An exposed helical surface that mixes aromatic rings and leucines with arginines poses an awkward chemical problem: a binder has to cover the greasy patches without leaving the neighboring charges stranded. The target here was a bacterial DNA-binding transcriptional regulator of the ArsR family, and the starting design was an 89-residue minibinder.

Target sequence: MDRVFHALADATRRAMVERLVRGPASVSELARSHAMSLQAVMQHLQVLEACGLVRSEKVGRVRTCHIEPQPLRSVEEWIVRRRTDWERRLDRLGDQLAEDPATTE

Starting binder sequence: DDEGEKILFVADVLIGYEVIEKAYRKVMKVPNLSEDQLEFFENALEELLNAVRHIRRDYPDIIADMEPEFARIEREVEEMLETIRRRRA

Predicted structure:
Amino acid sequence: MDRVFHALADATRRAMVERLVRGPASVSELARSHAMSLQAVMQHLQVLEACGLVRSEKVGRVRTCHIEPQPLRSVEEWIVRRRTDWERRLDRLGDQLAEDPATTE
Amino acid sequence: DDEGEKILFVADVLIGYEVIEKAYRKVMKVPNLSEDQLEFFENALEELLNAVRHIRRDYPDIIADMEPEFARIEREVEEMLETIRRRRA
């Protein structure tokens, strides 16, 4: 979890992940679309692969990158749990603030 | 890693701010909250304020591009706390 957050704390890596959410991309395509050298893209990919957000495969001379959705789902679940925990800490207020018996109709 | 743990803590505090700010808007609409409820909310605001101040003091590198946002959050929580204290008086 903390490695995923650390990987996403960089704006370039966030942009690469956003592109890969829309579909696979080669290293060359990522380099062109982000105005980066191939070496710079590979350095960012090492961080993204190490935390499990990206998987790459080489087929012939082309390295294709894929998003791995599970770490992103884990981040979403963590956020939901943290929000729920904060809401629970406010339970003494919750009866008047959140829970109206509006289940009639 | 240690930097990742700090980032998670900062993220958790931001989530807490969102929840508490939403609850504050509802509290301002309820004229008859009990003294125990107001005291509890005051304590929650104090904890949040302490956490925001801790982040600004001790993790400035983590929040660098968001420093103005944290400064605004600190001011807003201080105002909320002051308002709750007046309702208890």

Nothing was measured: the structures were computed, and each change in binding reflects how a model rated that variant's interface. Every set of binder substitutions was made on the working design, meaning the best so far, and compared with it. Only improvements were carried forward.

With p.Leu8Tyr, p.Gly16Trp and p.Glu18Asp, predicted binding was essentially unchanged. Tyr8 kept leucine's packing against target Asp2, Phe5 and Trp78, reached Met1 and hydrogen-bonded to Asp2. Trp16 settled against target Trp86, which binder Ile20 no longer touched, and Asp18 preserved the salt bridge to target Arg83. The new contacts brought no net gain.

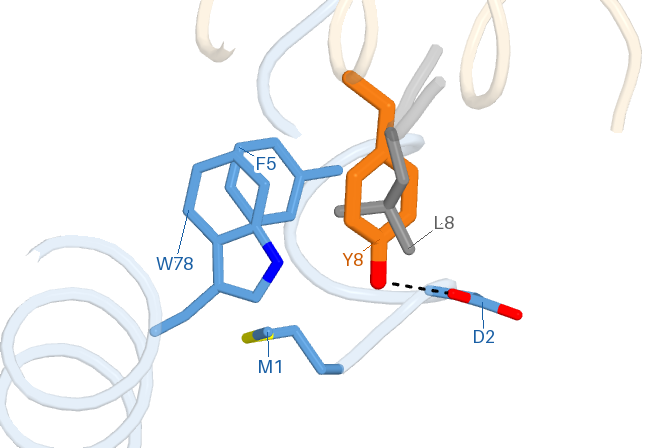
Close-up of p.Leu8Tyr with target Met1, Asp2, Phe5 and Trp78, showing the old side chain in gray, the new one in orange and target residues in blue. Throughout, dashed lines are the polar contacts of just the one model drawn; some don't hold up in repeat predictions, and the text doesn't count them.

The design carrying p.Glu5Ala and p.Lys26Trp left predicted affinity about level. Ala5 removed a negative charge near target Asp2. Trp26 gave up lysine's hydrogen bond to the backbone of target Leu97, but lay against both Gln96 and Leu97, perhaps an even trade.

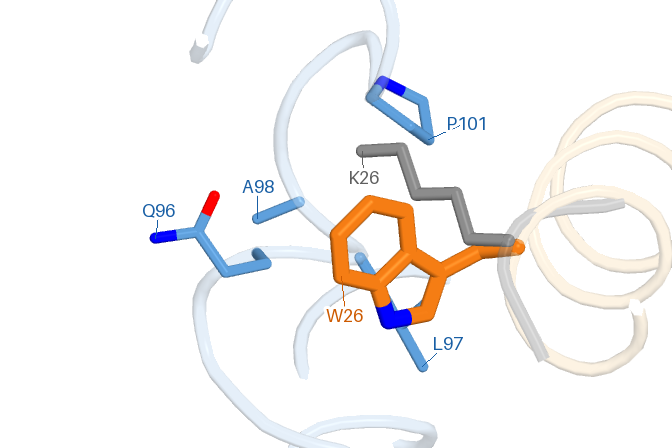
The p.Lys26Trp substitution beside target Gln96 and Leu97.

Combining p.Lys26Gly and p.Leu33Ile gave a poorer predicted binder. Position 26 lost its hold on target Leu97, and position 33 lost target Gln96. Binder Gln37 and Phe41 also came away from target Leu93, suggesting that this whole end of the interface had loosened. Glycine's weak helix propensity may have contributed.

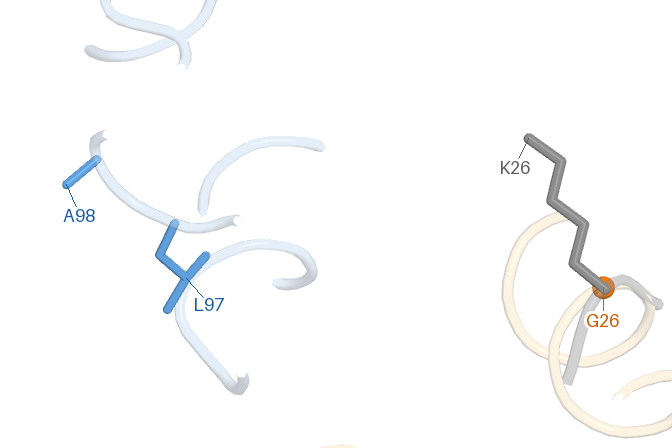
The p.Lys26Gly site with target Leu97 and Ala98.

For p.Glu5Gln with p.Ala23Leu, predicted binding barely moved. Leu23 packed against target Leu90 and Leu93, where alanine had only grazed the surface. Gln5 again removed the charge near target Asp2, so that apparent repulsion probably cost little.

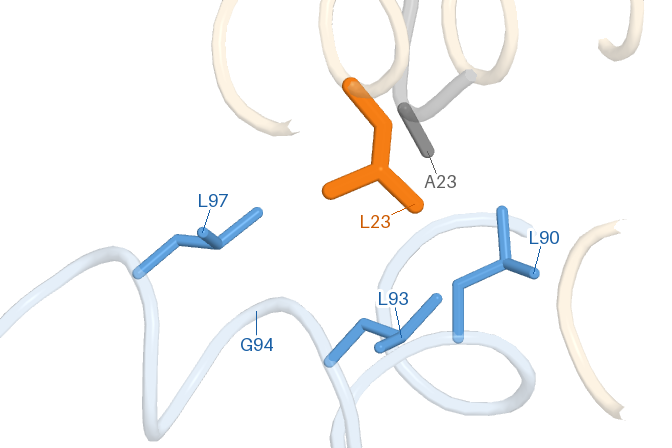
Target Leu90, Leu93 and Leu97 around p.Ala23Leu.

Predicted affinity fell with p.Lys26Glu and p.Val27Met. Glu26 lost both the hydrogen bond and the packing at target Leu97, and Met27 found no lasting partner. Neither substitution was tested alone, but the pattern at position 26 suggested that reaching Leu97 mattered, since lysine and tryptophan did so while glycine and glutamate did not.

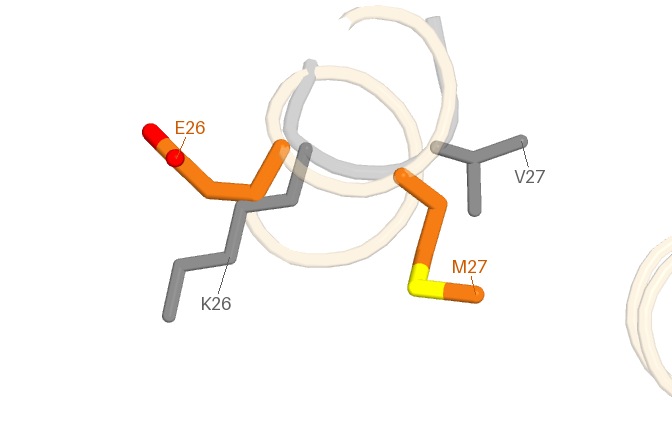
The p.Lys26Glu and p.Val27Met substitutions, with the old binder overlaid on the new pose and no target residue near enough to draw.

With p.Ile7Phe, p.Leu33Met and p.Gln37Lys, predicted affinity rose, and this became the working design. Ile7 had touched target Phe5 and His6, whereas the broader Phe7 ring spread across target Phe5, Leu8, Ala9 and Arg14. Lys37 kept target Leu93 and added Arg92, presumably through its aliphatic stem. Met33 left target Gln96 and only brushed Leu93. The wider packing at 7 and 37 was a plausible explanation, though the credit could not be divided.

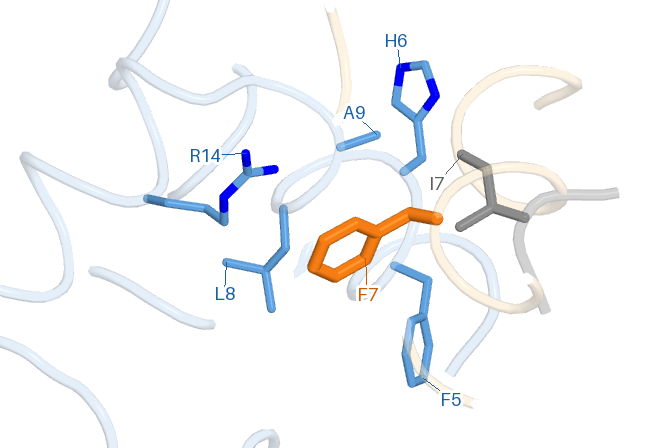
The p.Ile7Phe substitution among target Phe5, His6, Leu8, Ala9 and Arg14.

Together, p.Phe40Tyr, p.Ile62Leu and p.Met66Glu were expected to reduce affinity. Tyr40 gained a hydrogen bond to the backbone of target Arg89 and kept Leu93, but lost phenylalanine's packing on Leu90 and Arg92. In the binder's loop, Leu62 lacked the backbone hydrogen bond that Ile62 had made to target Arg14, and Glu66 lost methionine's light touch on that arginine. One new polar contact apparently could not offset those losses.

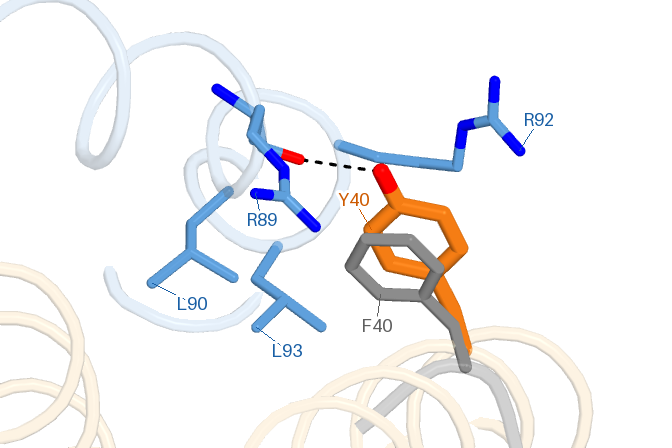
Target Arg89, Leu90, Arg92 and Leu93 around p.Phe40Tyr.

Predicted binding was sharply reduced by p.Leu8Val with p.Ile15Glu, and the binder could no longer be placed reliably. Leu8 had packed on target Phe5 and Trp78, and Ile15 on target Trp78, Ile79, Arg82, Arg83 and Trp86. Shortening one side chain while putting a charge into the other's partly hydrophobic site may have been too much, although there were no trustworthy new contacts to inspect.

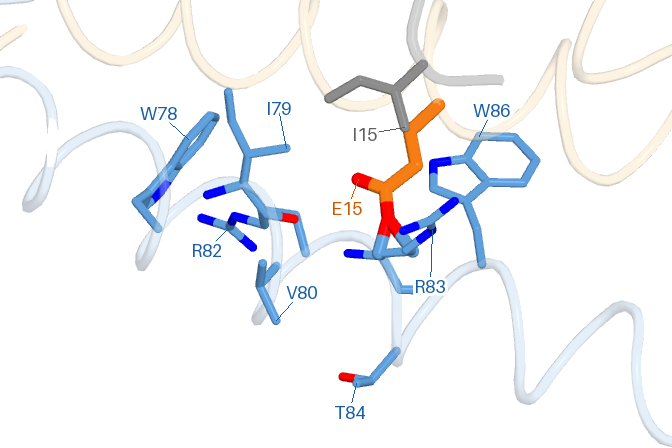
The p.Ile15Glu substitution with target Trp78, Ile79, Arg82, Arg83 and Trp86.

The pair p.Ile15Ala and p.Met33Val made little difference to predicted affinity. Ala15 only skimmed target Arg82, Arg83 and Trp86, and Val33 lost the faint contact with target Leu93. Binder Val19 picked up target Arg83, perhaps compensating. Despite its extensive packing, isoleucine at 15 appeared dispensable.

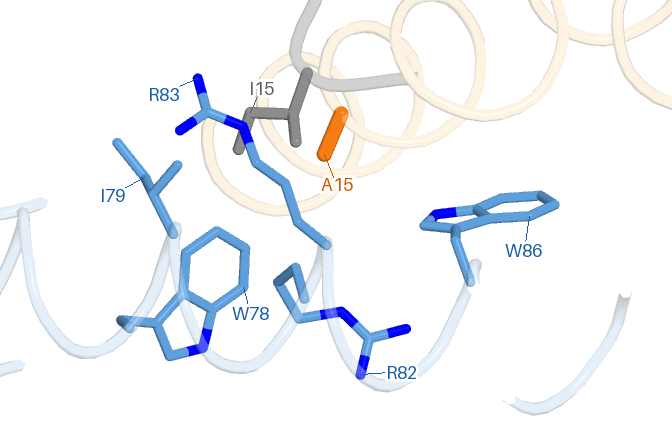
The p.Ile15Ala site facing target Trp78, Ile79, Arg82, Arg83 and Trp86.

A design with p.Val27Arg and p.Lys37Arg was about as good a predicted binder as the working design. Arg27 lost valine's marginal contact with target Leu93, while Arg37 exchanged packing on target Arg92 and Leu93 for a glancing touch on Gly94. Lysine's packing at 37 therefore seemed not to be essential.

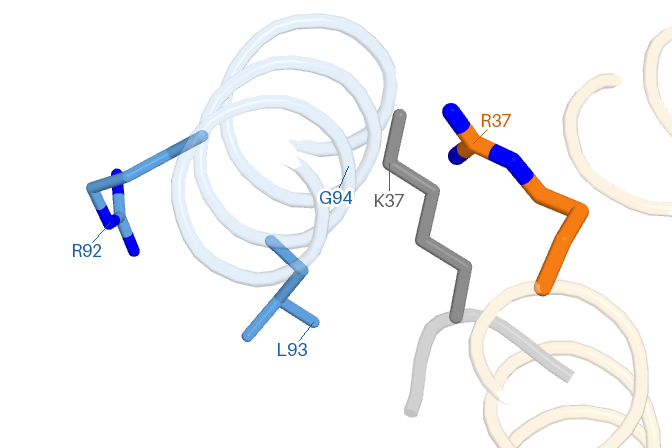
The p.Lys37Arg substitution near target Arg92, Leu93 and Gly94.

Introducing p.Ile20Phe and p.Asp36Tyr lowered predicted affinity. Phe20 kept target Trp86 and added Leu90, and position 36 had no persistent target contact before or after. The contacts did not explain the decline.

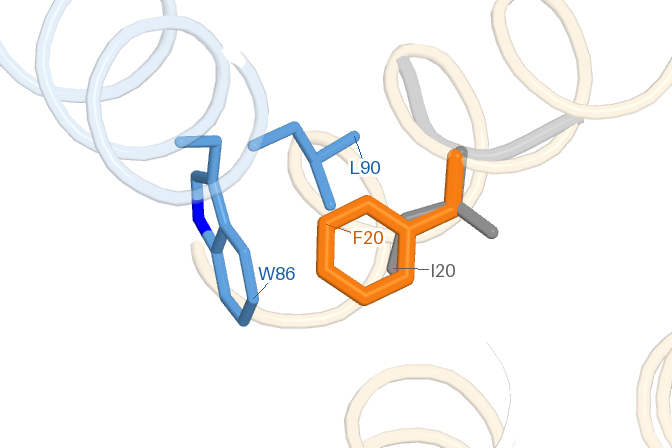
The p.Ile20Phe substitution by target Trp86 and Leu90, with the old binder overlaid on the new pose.

The combination of p.Lys37Phe and p.Asp65Phe produced a much poorer predicted binder. Phe37 retained target Arg92 and Leu93 and added Gln96, but binder Phe40 and Phe41 lost Leu93. Asp65 had packed on target Ala11 and formed a salt bridge with Arg14, and Phe65 did neither. Losing that charge pair and disturbing the neighboring rings were both plausible causes.

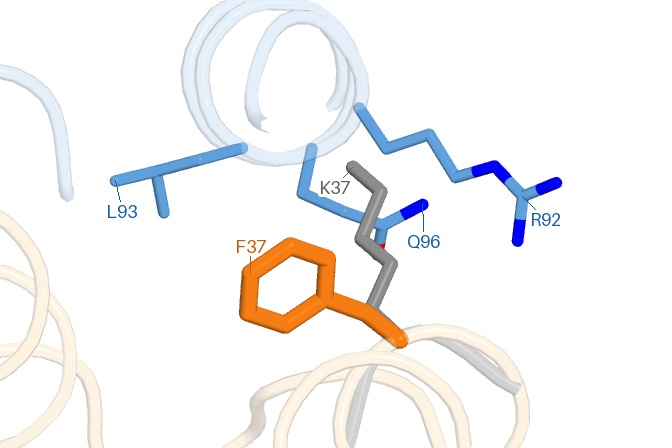
Target Arg92, Leu93 and Gln96 beside p.Lys37Phe, with the old binder overlaid on the new pose.

Predicted binding was improved by p.Glu3Asp and p.Asp12Glu, and both were carried forward. Position 3 stayed at the fringe of target His6 and Ala9. Glu12 kept the salt bridge to target Arg82 and a hydrogen bond to Trp86, though the backbone hydrogen bond to Trp86 disappeared. The extra methylene may have positioned the carboxylate more comfortably, but the contacts showed no obvious gain.

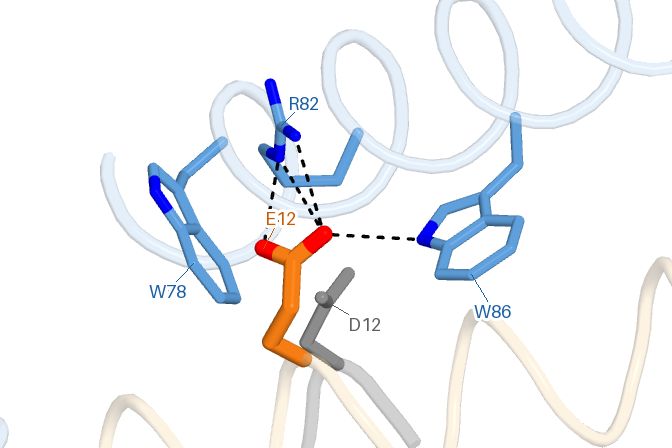
The p.Asp12Glu substitution with target Trp78, Arg82 and Trp86.

With p.Glu12Lys and p.Ile15Val, predicted affinity fell steeply. Lys12 rested on target Trp78, having lost the salt bridge to Arg82 and the hydrogen bond to Trp86. Val15 kept target Arg82 and Arg83 but lost Trp78 and Ile79. Since alanine had been tolerated at 15, reversing the charge beside an arginine was the likelier cause.

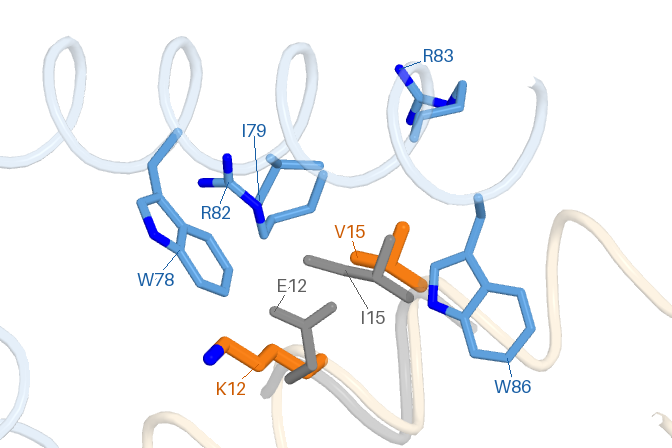
The p.Ile15Val and p.Glu12Lys substitutions facing target Trp78, Ile79, Arg82, Arg83 and Trp86.

The substitutions p.Leu8Phe and p.Met66Ser were expected to reduce affinity greatly. Phe8 packed on target Phe5 and Trp78, as leucine had. Ser66 lost the slight contact with target Arg14, and neighboring binder Asp65 lost both its Arg14 salt bridge and its packing on target Ala11. Tyrosine had been tolerated at 8 in an earlier background, so a disturbed loop seemed a better explanation than ring size.

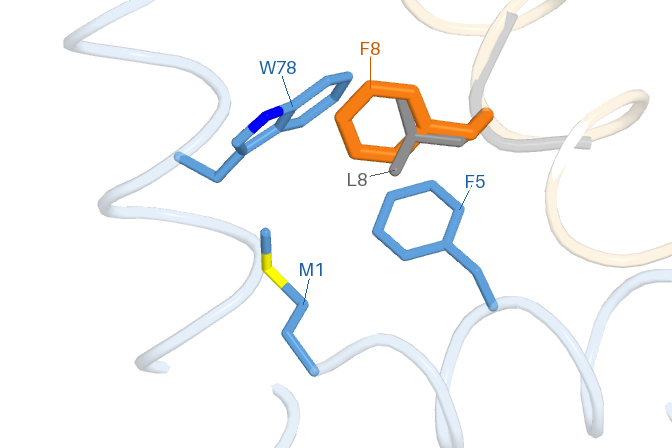
The p.Leu8Phe substitution beside target Met1, Phe5 and Trp78.

Predicted binding dropped drastically with p.Glu12Pro and p.Ser34Thr, leaving no dependable model of the complex. Ser34 had made no lasting target contact, whereas Glu12 had engaged target Arg82 and Trp86. Proline removed that carboxylate and, lacking a backbone NH, probably also disrupted the binder's first helix.

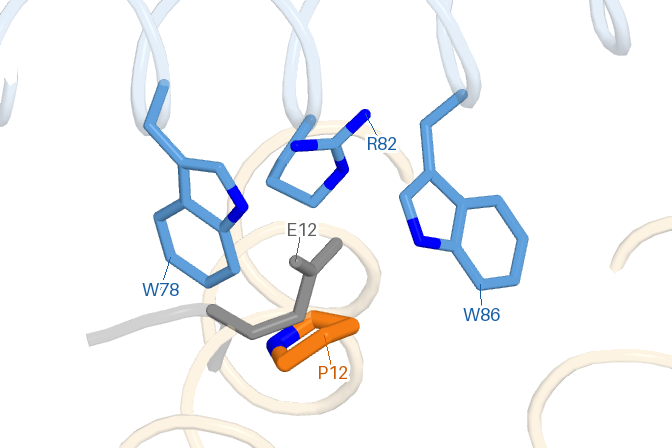
The p.Glu12Pro site with target Trp78, Arg82 and Trp86.

Pairing p.Leu8Met with p.Ala11Val gave a better predicted binder, which became the working design. Met8 kept target Phe5 and Trp78. Val11 extended alanine's packing on target Trp78 to include Ile79, while binder Ile15 withdrew from Trp78. A flexible methionine beside a slightly larger hydrophobe may have fitted this patch more closely, though neither was tested separately.

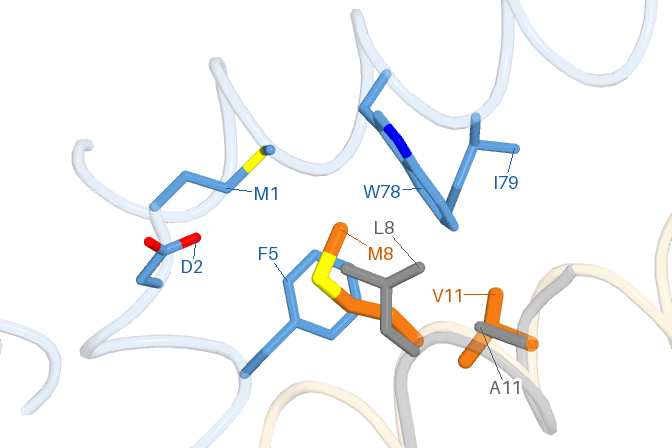
The p.Leu8Met and p.Ala11Val substitutions with target Phe5, Trp78 and Ile79.

After p.Ile15Thr and p.Ala23Lys, predicted affinity stayed much the same. Thr15 kept target Arg82 and Arg83 but lost Ile79, and Lys23 packed on target Leu90, which alanine had barely reached. Once again, a smaller residue at 15 and a larger one at 23 were tolerated.

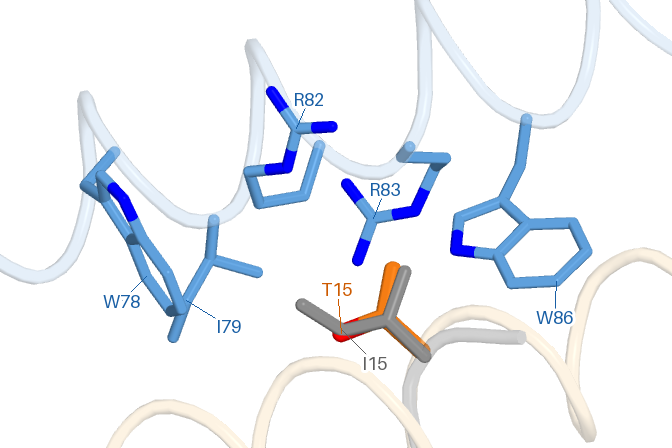
The p.Ile15Thr substitution near target Trp78, Ile79, Arg82, Arg83 and Trp86.

The best design overall carried p.Glu3Asp, p.Ile7Phe, p.Leu8Met, p.Ala11Val, p.Asp12Glu, p.Leu33Met and p.Gln37Lys. It was a far better predicted binder than the starting design, with a confidently modelled interface.

Final binder sequence: DDDGEKFMFVVEVLIGYEVIEKAYRKVMKVPNMSEDKLEFFENALEELLNAVRHIRRDYPDIIADMEPEFARIEREVEEMLETIRRRRA

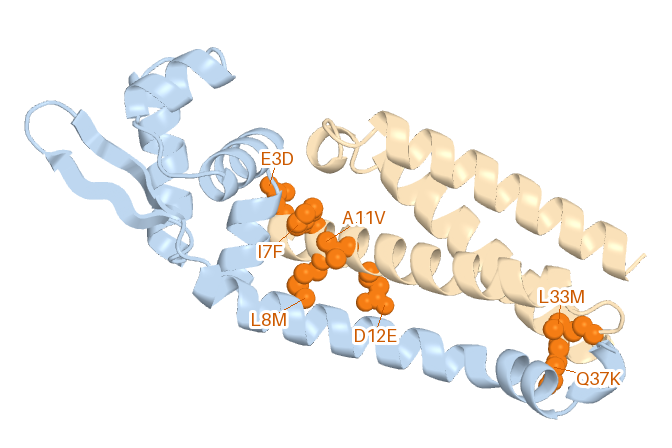
The whole final complex, with the target in pale blue, the binder in pale orange and side chains that differ from the start as orange spheres.

Overall, the predictions favored hydrophobic cover flanked by acids. Binder Phe7 lay across target Phe5, Leu8, Ala9 and Arg14, while binder Met8 and Val11 covered the patch formed by target Phe5, Trp78 and Ile79. Further along, binder Val19 and Ile20 met target Trp86, and binder Phe40 and Phe41 met target Leu93. A side chain long enough to pack on target Leu97, lysine or tryptophan, suited position 26.

The strongest case for acids was at binder position 12, facing target Arg82 and Trp86, and position 65, facing target Arg14, with the loop from 62 to 66 left intact. Binder Glu18 and Glu47 also paired with target Arg83 and Arg89, though their contributions were not isolated. Positions 5, 15 and 23 had some latitude.

With the caveat that every substitution came with others, the predictions argued against lysine or proline at 12, glutamate at 15, glycine or glutamate at 26, and changes that pulled the loop away from target Arg14. Extra aromatic bulk was no general remedy, even where it added contacts.